The target is D,D-heptose 1,7-bisphosphate phosphatase, a bacterial enzyme, and the binder is a 122-residue nanobody. The site in question combines a helical surface with a neighbouring β-strand and nearby loops.

Target sequence: MIQKPKPAAFLDRDGILNHDHGYVHRHEDIVWVDGAKDAVRLLVETGHRIFVVTNQAGIARGLYDEAQLRALHAWMGAEIAAAGGRIDAFYHCPHHPDAGESPYTRECQCRKPAPGMLRAAIAAYPIDTARSFLVGDRETDIQAARAAGVRGHLFAGGDLHAFVARILARNASGAACQSPARG

Starting nanobody: EVQLLESGGGEVQPGGSLRLSCAASGSVSSSDPMSWYRQAPGKQREWVSTITDGGVAIYAESVKGRFTISRDNAKNTLYLQMSSLRAEDTAVYYCARHPVTGGIMNIGDPYWGQGTLVTVKP

Structure prediction before any mutation:
Amino acid sequence: MIQKPKPAAFLDRDGILNHDHGYVHRHEDIVWVDGAKDAVRLLVETGHRIFVVTNQAGIARGLYDEAQLRALHAWMGAEIAAAGGRIDAFYHCPHHPDAGESPYTRECQCRKPAPGMLRAAIAAYPIDTARSFLVGDRETDIQAARAAGVRGHLFAGGDLHAFVARILARNASGAACQSPARG
Amino acid sequence: EVQLLESGGGEVQPGGSLRLSCAASGSVSSSDPMSWYRQAPGKQREWVSTITDGGVAIYAESVKGRFTISRDNAKNTLYLQMSSLRAEDTAVYYCARHPVTGGIMNIGDPYWGQGTLVTVKP
């Protein structure tokens, strides 16, 4: 059975789900952005697939490893699930072009602003890209979204739930305006 | 197809101990994080603990210090050693396995077991 494509929300991690205070890699150090868990719940309730797409150059810099990151992301997914949300998958880029003699030091297609993580999700899941969007706190997030054909929204702080609710309200109004037969 | 089977549940007095097991069959990766969840009557399912392929274990605050998660990758088996059990620990305990493919971790679509009942009685 072919699953019907659903809109996706692509969320940055640092600065969007949790406050960014530098190379956050332990669950004890997570400070959730206001409304973050509620925002993810709202996205689930409104029929979205939800993906985290995050640059994690701390791995290239040797500050933590892939297993530590997976433990953190498992914990974050569990906290979101307890609040009624769901993350379908976490995508991360462990690379950086200027991280010394690490096996992760390289140019790549997954590090934002390159669109590789978004494209990987779009290839792996039935996603309606026209109704999909990214939320990020940096221009590199918006550039990655654009390169993947996904609309980007820049979050400048405050309550993430309120921010996402405004995006969803605009998308509903935009869909009504886009109907050619609408009087 | 991956199948998960929990065992080791039962009735125990307050302060007692139980060891839960979750055996996996089918094609599973040693890279997959593995978790325990529980669901008490009338409540939503809640996370208990996760262990990664590197042996990093994390716990819900309600069980920290009393429960120990471990895994045996050679046997494809996950364990939960529970001690100092309380009435609040009464629940059906579920094993979950989070597939990792190409460095992508699928949290929202784990494999689930059928559950094993733990009852803590006076």

Numbering runs sequentially along each chain and follows no antibody scheme. Every structure and every effect on binding here is a computational prediction, with nothing measured.

The first variant changes the binder's D to I at position 53 in CDR2, with I to D at 104 and N to F at 106 in CDR3. The starting design has no reliable pose from which to read contacts. The prediction classes the trio as affinity-reducing. The variant cannot be placed confidently either, so the loss goes unexplained and the start remains the incumbent.

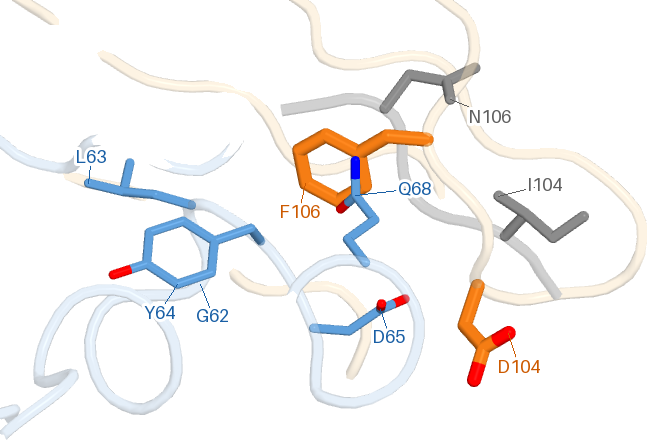
N to F at 106 and I to D at 104 near target Y64 and Q68, with the old binder laid onto the new pose, old side chains gray, new ones orange and target residues blue. Only one of the repeated predictions is pictured each time, with dashes for its possible hydrogen bonds; a bond that most other predictions lack is treated as absent in the text.

Next is P to V at position 33 in CDR1, again with no trustworthy contacts beforehand. Put simply, the mutation is predicted to make this binder stick far more tightly. A confident pose emerges, with binder V33 against target R70. Valine may fit the arginine's aliphatic stem, or removing proline may let the loop settle differently. V33 is carried forward.

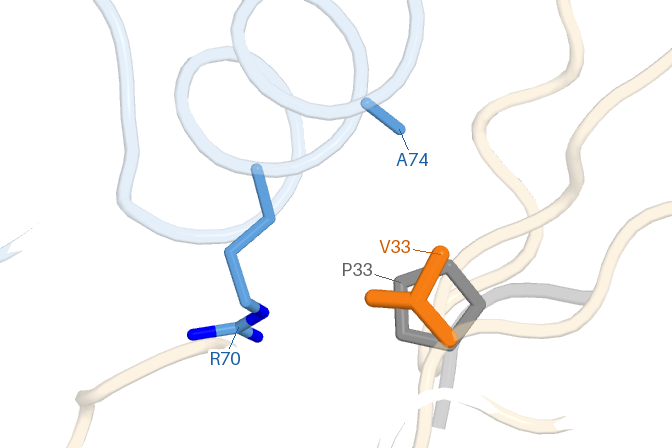
P to V at position 33, beside target R70 and A74.

In CDR3, M to L at position 105 replaces a residue that rests on target R70, H73 and A74 and pairs its backbone with F90. This appears highly beneficial to modelled binding. Leucine keeps the backbone bond and packs against target H73, A74 and F90, while binder I107 gains contact with target I87. The shorter, branched side chain probably seats the loop better between helix and strand. L105 joins the incumbent.

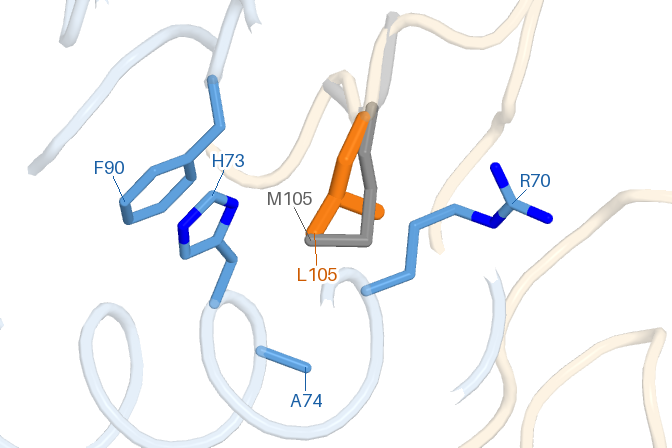
M to L at position 105, among target R70, H73, A74 and F90.

Further along, G to H at position 108 alters a glycine whose backbone hydrogen-bonds to those of target I87 and D88. Predicted affinity afterwards is sharply reduced. Histidine bonds to target Y125 instead, and binder L105, N106 and I107 lose their respective contacts with target F90, Y125 and I87. Binder W47 gains target H27, apparently a poor exchange for the backbone pairing.

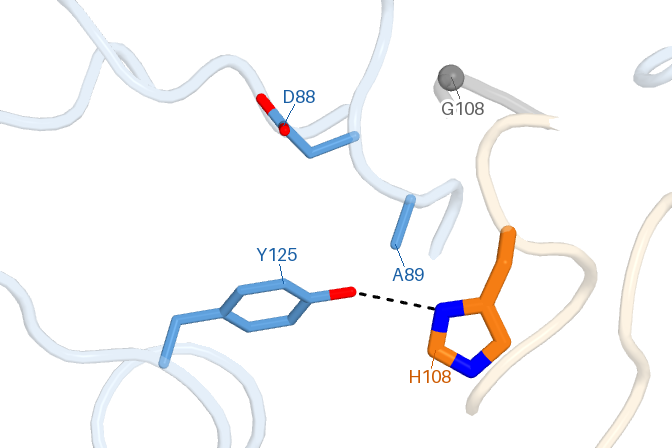
G to H at position 108 near target D88, A89 and Y125, with the old binder laid onto the new pose.

G to A at position 108 adds just a methyl to that same backbone-paired glycine. Carrying it, the binder is expected to bind far worse than the incumbent. Alanine keeps the bond to target I87 but merely packs against D88, and binder L105 and N106 again lose their side-chain contacts with target F90 and Y125. There seems to be no room for a side chain in the paired arrangement.

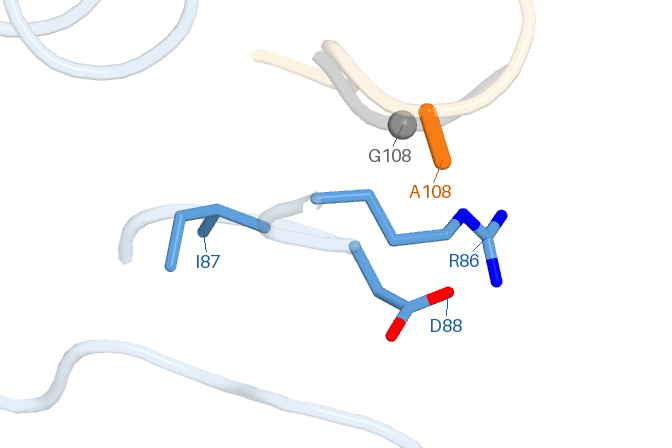
G to A at position 108, beside target R86, I87 and D88.

N to T at position 106 replaces the binder's hydrogen-bond partner for target Y125. This variant is predicted to lose much of its affinity. Threonine only grazes target D88, A89 and Y125. The missing bond may contribute, though branching so near the backbone could equally be the trouble.

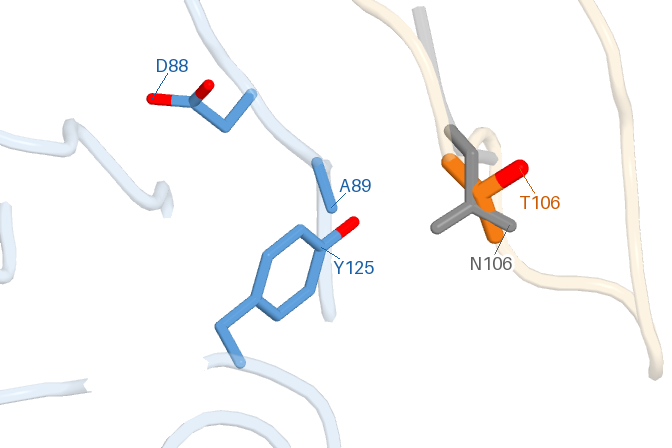
N to T at position 106, near target D88, A89 and Y125.

In CDR2, I to N at position 58 changes a side chain lying against target H27 and A71. The computed verdict is strongly affinity-reducing. Asparagine instead contacts and hydrogen-bonds to target W75, while binder Y37 leaves target A78 and binder V56 leaves target A67 and Q68. The nonpolar isoleucine probably helps hold this whole face against the helix.

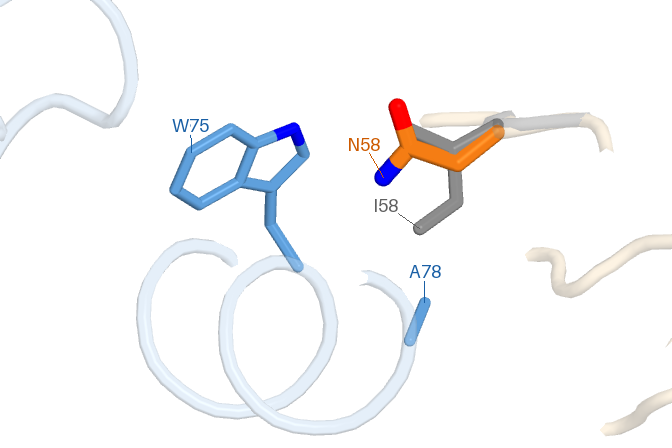
I to N at position 58 near target W75 and A78, with the old binder laid onto the new pose.

I to W at position 104 enlarges a binder residue that sits on target Y91. In plain terms, the binder is expected to stick less tightly. Tryptophan retains target Y91 and also reaches A120, so the contacts do not explain the drop, although its bulk may be awkward here.

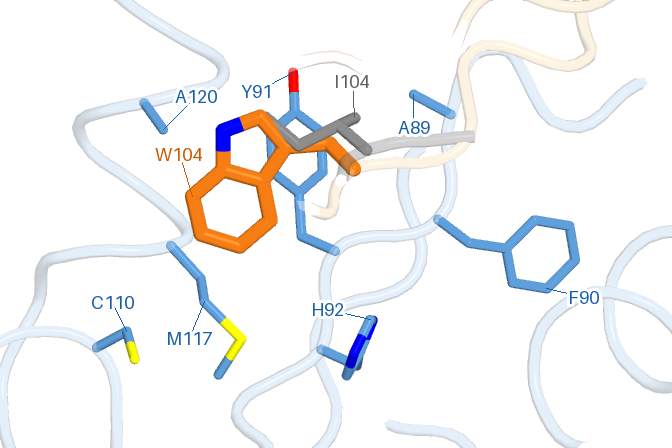
I to W at position 104, with target Y91, M117 and A120.

The next variant combines T to W at position 50, V to Y at 56 and G to Q at 103. Binder T50 skims target A74, binder V56 lies on target A67 and Q68, and binder G103 brushes target R70 and H92. The combination appears severely detrimental to predicted binding. Binder W50 and Y56 meet target A74 and A71 respectively, and binder Q103 bonds to target E66 and H92 and touches P94. However, framework Y37, W47 and K64 lose target A78, W75 and E28. The added bulk may lever the framework away, but no single mutation can be blamed.

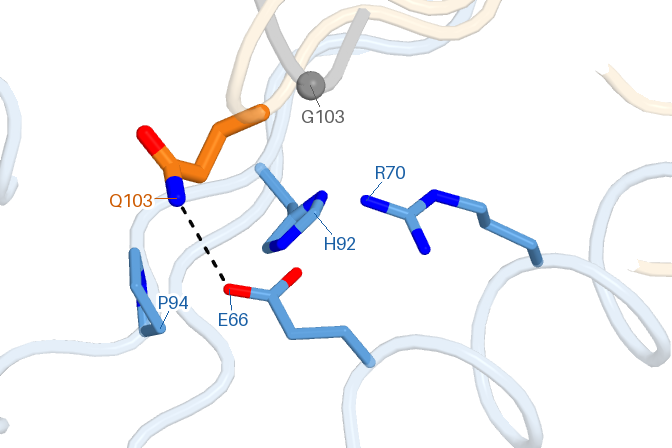
G to Q at position 103, with target E66, R70, H92 and P94.

Y to H at position 59 changes a binder residue in only glancing contact with target H27. Computed affinity is essentially unchanged. Histidine makes no lasting contact, and the salt bridge from binder K64 to target E28 disappears, suggesting that neither it nor the tyrosine contributes much. The incumbent keeps Y59.

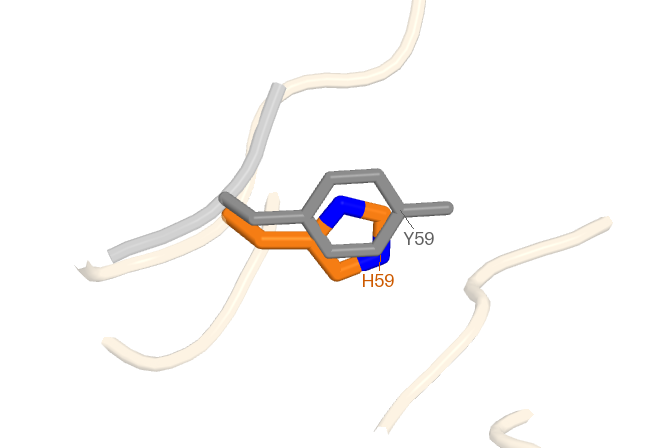
Y to H at position 59, with no target residue near enough to draw.

V to L at position 33, I to T at 104 and G to F at 108 come together, replacing residues that contact target R70, Y91 and the I87–D88 backbone, respectively. With these, the binder is predicted to bind far worse than the incumbent. No reliable pose remains. Losing the glycine is a plausible cause, but this variant does not isolate it.

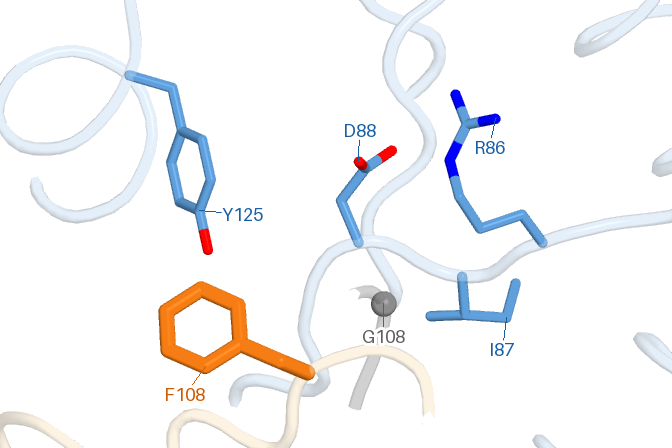
G to F at position 108, near target R86, I87, D88 and Y125.

D to Q at position 53 neutralises a binder residue that forms a salt bridge with target R70. The variant is expected to lose a great deal of affinity. Glutamine finds no stable partner, binder V33 comes off target R70, and binder T52 comes off target A67. In this background, the aspartate may help position the arginine and the packing around it.

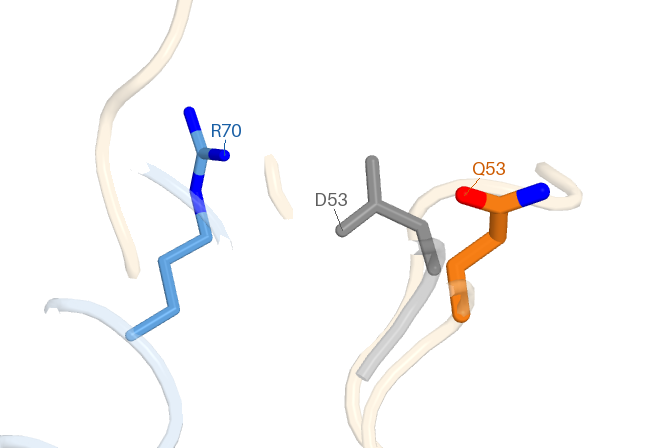
D to Q at position 53, beside target R70.

V to I at position 33 adds one carbon to the CDR1 side chain resting on target R70. The prediction marks it as strongly affinity-reducing. Isoleucine still touches that arginine, so the contacts offer no explanation; a tight limit on size is one possibility.

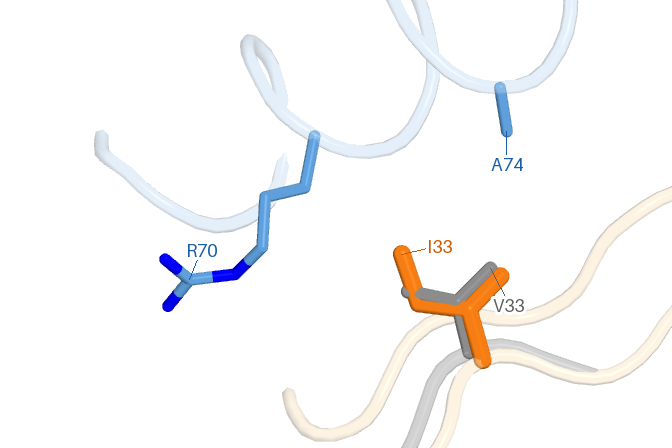
V to I at position 33, with target R70 and A74.

Another variant joins V to Y at position 33, D to G at 53 and G to F at 108. The first two old residues engage target R70, and the third pairs with target I87 and D88. Simply put, the modelled binder sticks far less tightly. It has no dependable pose, and since all three positions are sensitive individually, the damage cannot be apportioned.

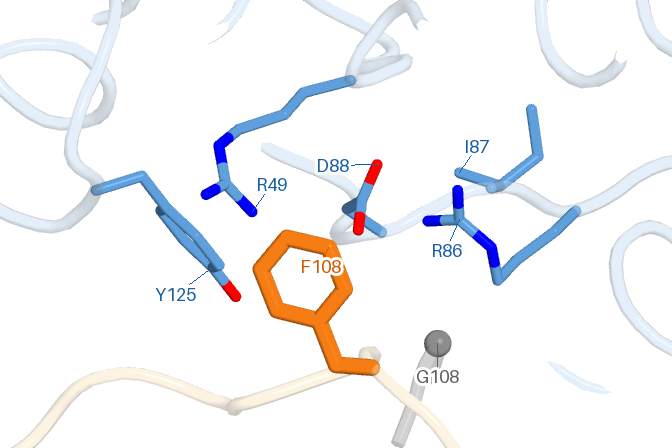
G to F at position 108 near target R86, I87, D88 and Y125, with the variant laid onto the earlier design's pose.

Then come G to K at position 54, I to V at 104 and N to L at 106. The glycine scarcely reaches target A67, the isoleucine lies on target Y91, and the asparagine bonds to target Y125. Together the mutations appear beneficial to predicted binding. Binder K54 now packs against target A67, binder V104 keeps target Y91, and binder L106 only brushes target D88, A89 and Y125. Target R86 gains a hydrogen bond to the backbone of binder G108 and a salt bridge with binder D109, while target R70 loses binder T52 and D53. The new R86 contacts may outweigh the losses, and evidently neither the Y125 bond nor the R70 salt bridge is indispensable. All three mutations are carried forward, with none credited alone.

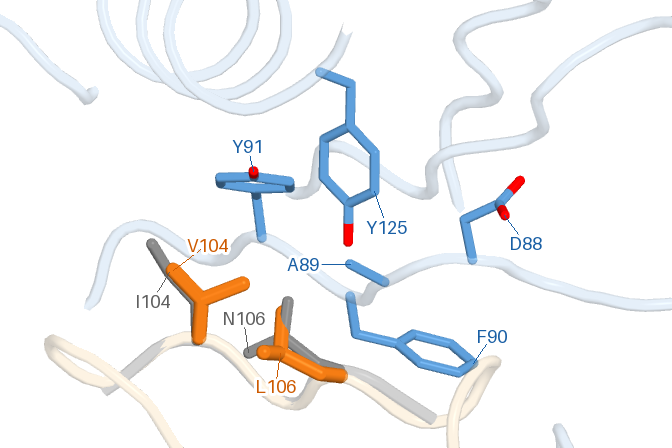
I to V at 104 and N to L at 106, along target D88, A89, F90, Y91 and Y125.

On this incumbent, G to N at position 108 replaces a glycine whose backbone bonds to target R86, I87 and D88. Predicted affinity is greatly reduced. Asparagine contacts and hydrogen-bonds to target R86 and D88, but the backbone pairing goes, as do binder D109's bridge to target R86 and binder V33's contact with target R70. Side-chain bonds again seem unable to replace main-chain ones.

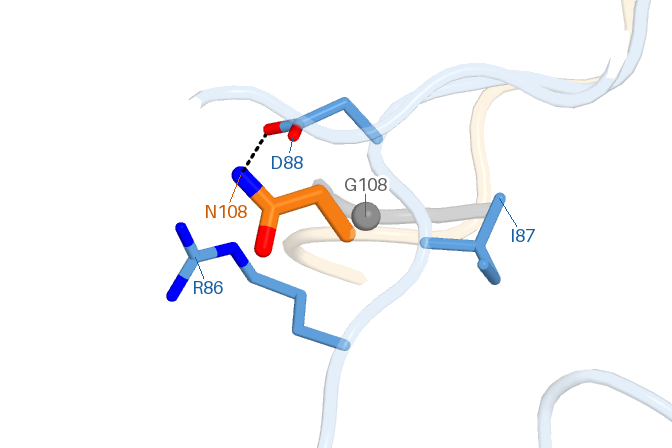
G to N at position 108, beside target R86, I87 and D88.

The best design overall carries V33, K54, V104, L105 and L106. It has a confidently modelled interface and is predicted to bind far better than the start.

Final sequence: EVQLLESGGGEVQPGGSLRLSCAASGSVSSSDVMSWYRQAPGKQREWVSTITDKGVAIYAESVKGRFTISRDNAKNTLYLQMSSLRAEDTAVYYCARHPVTGGVLLIGDPYWGQGTLVTVKP

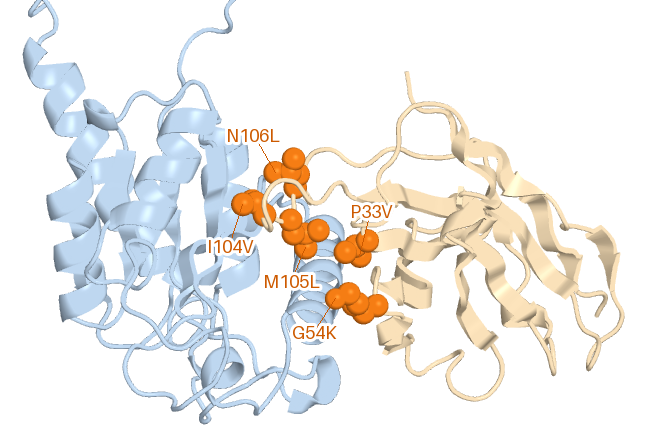
The final complex, with the target pale blue, the binder pale orange and side chains that differ from the start as orange spheres.

The predictions favor a CDR3 that pairs its backbone with target I87, D88 and F90. On the binder, that means glycine at 108, leucine at 105 and isoleucine at 107 packed between helix and strand, a modest aliphatic residue at 104 against target Y91, and D109 facing target R86. They also favor valine at binder position 33 against target R70, and nonpolar packing on the helical surface from binder V56, I58, Y37 and W47. They disfavor every side chain tried at binder position 108, anything tried that is larger than valine at 33, asparagine at 58, glutamine at 53, threonine at 106 and tryptophan at 104. Extra contacts do not appear to pay when they cost the backbone pairing or the framework's hold on the helix.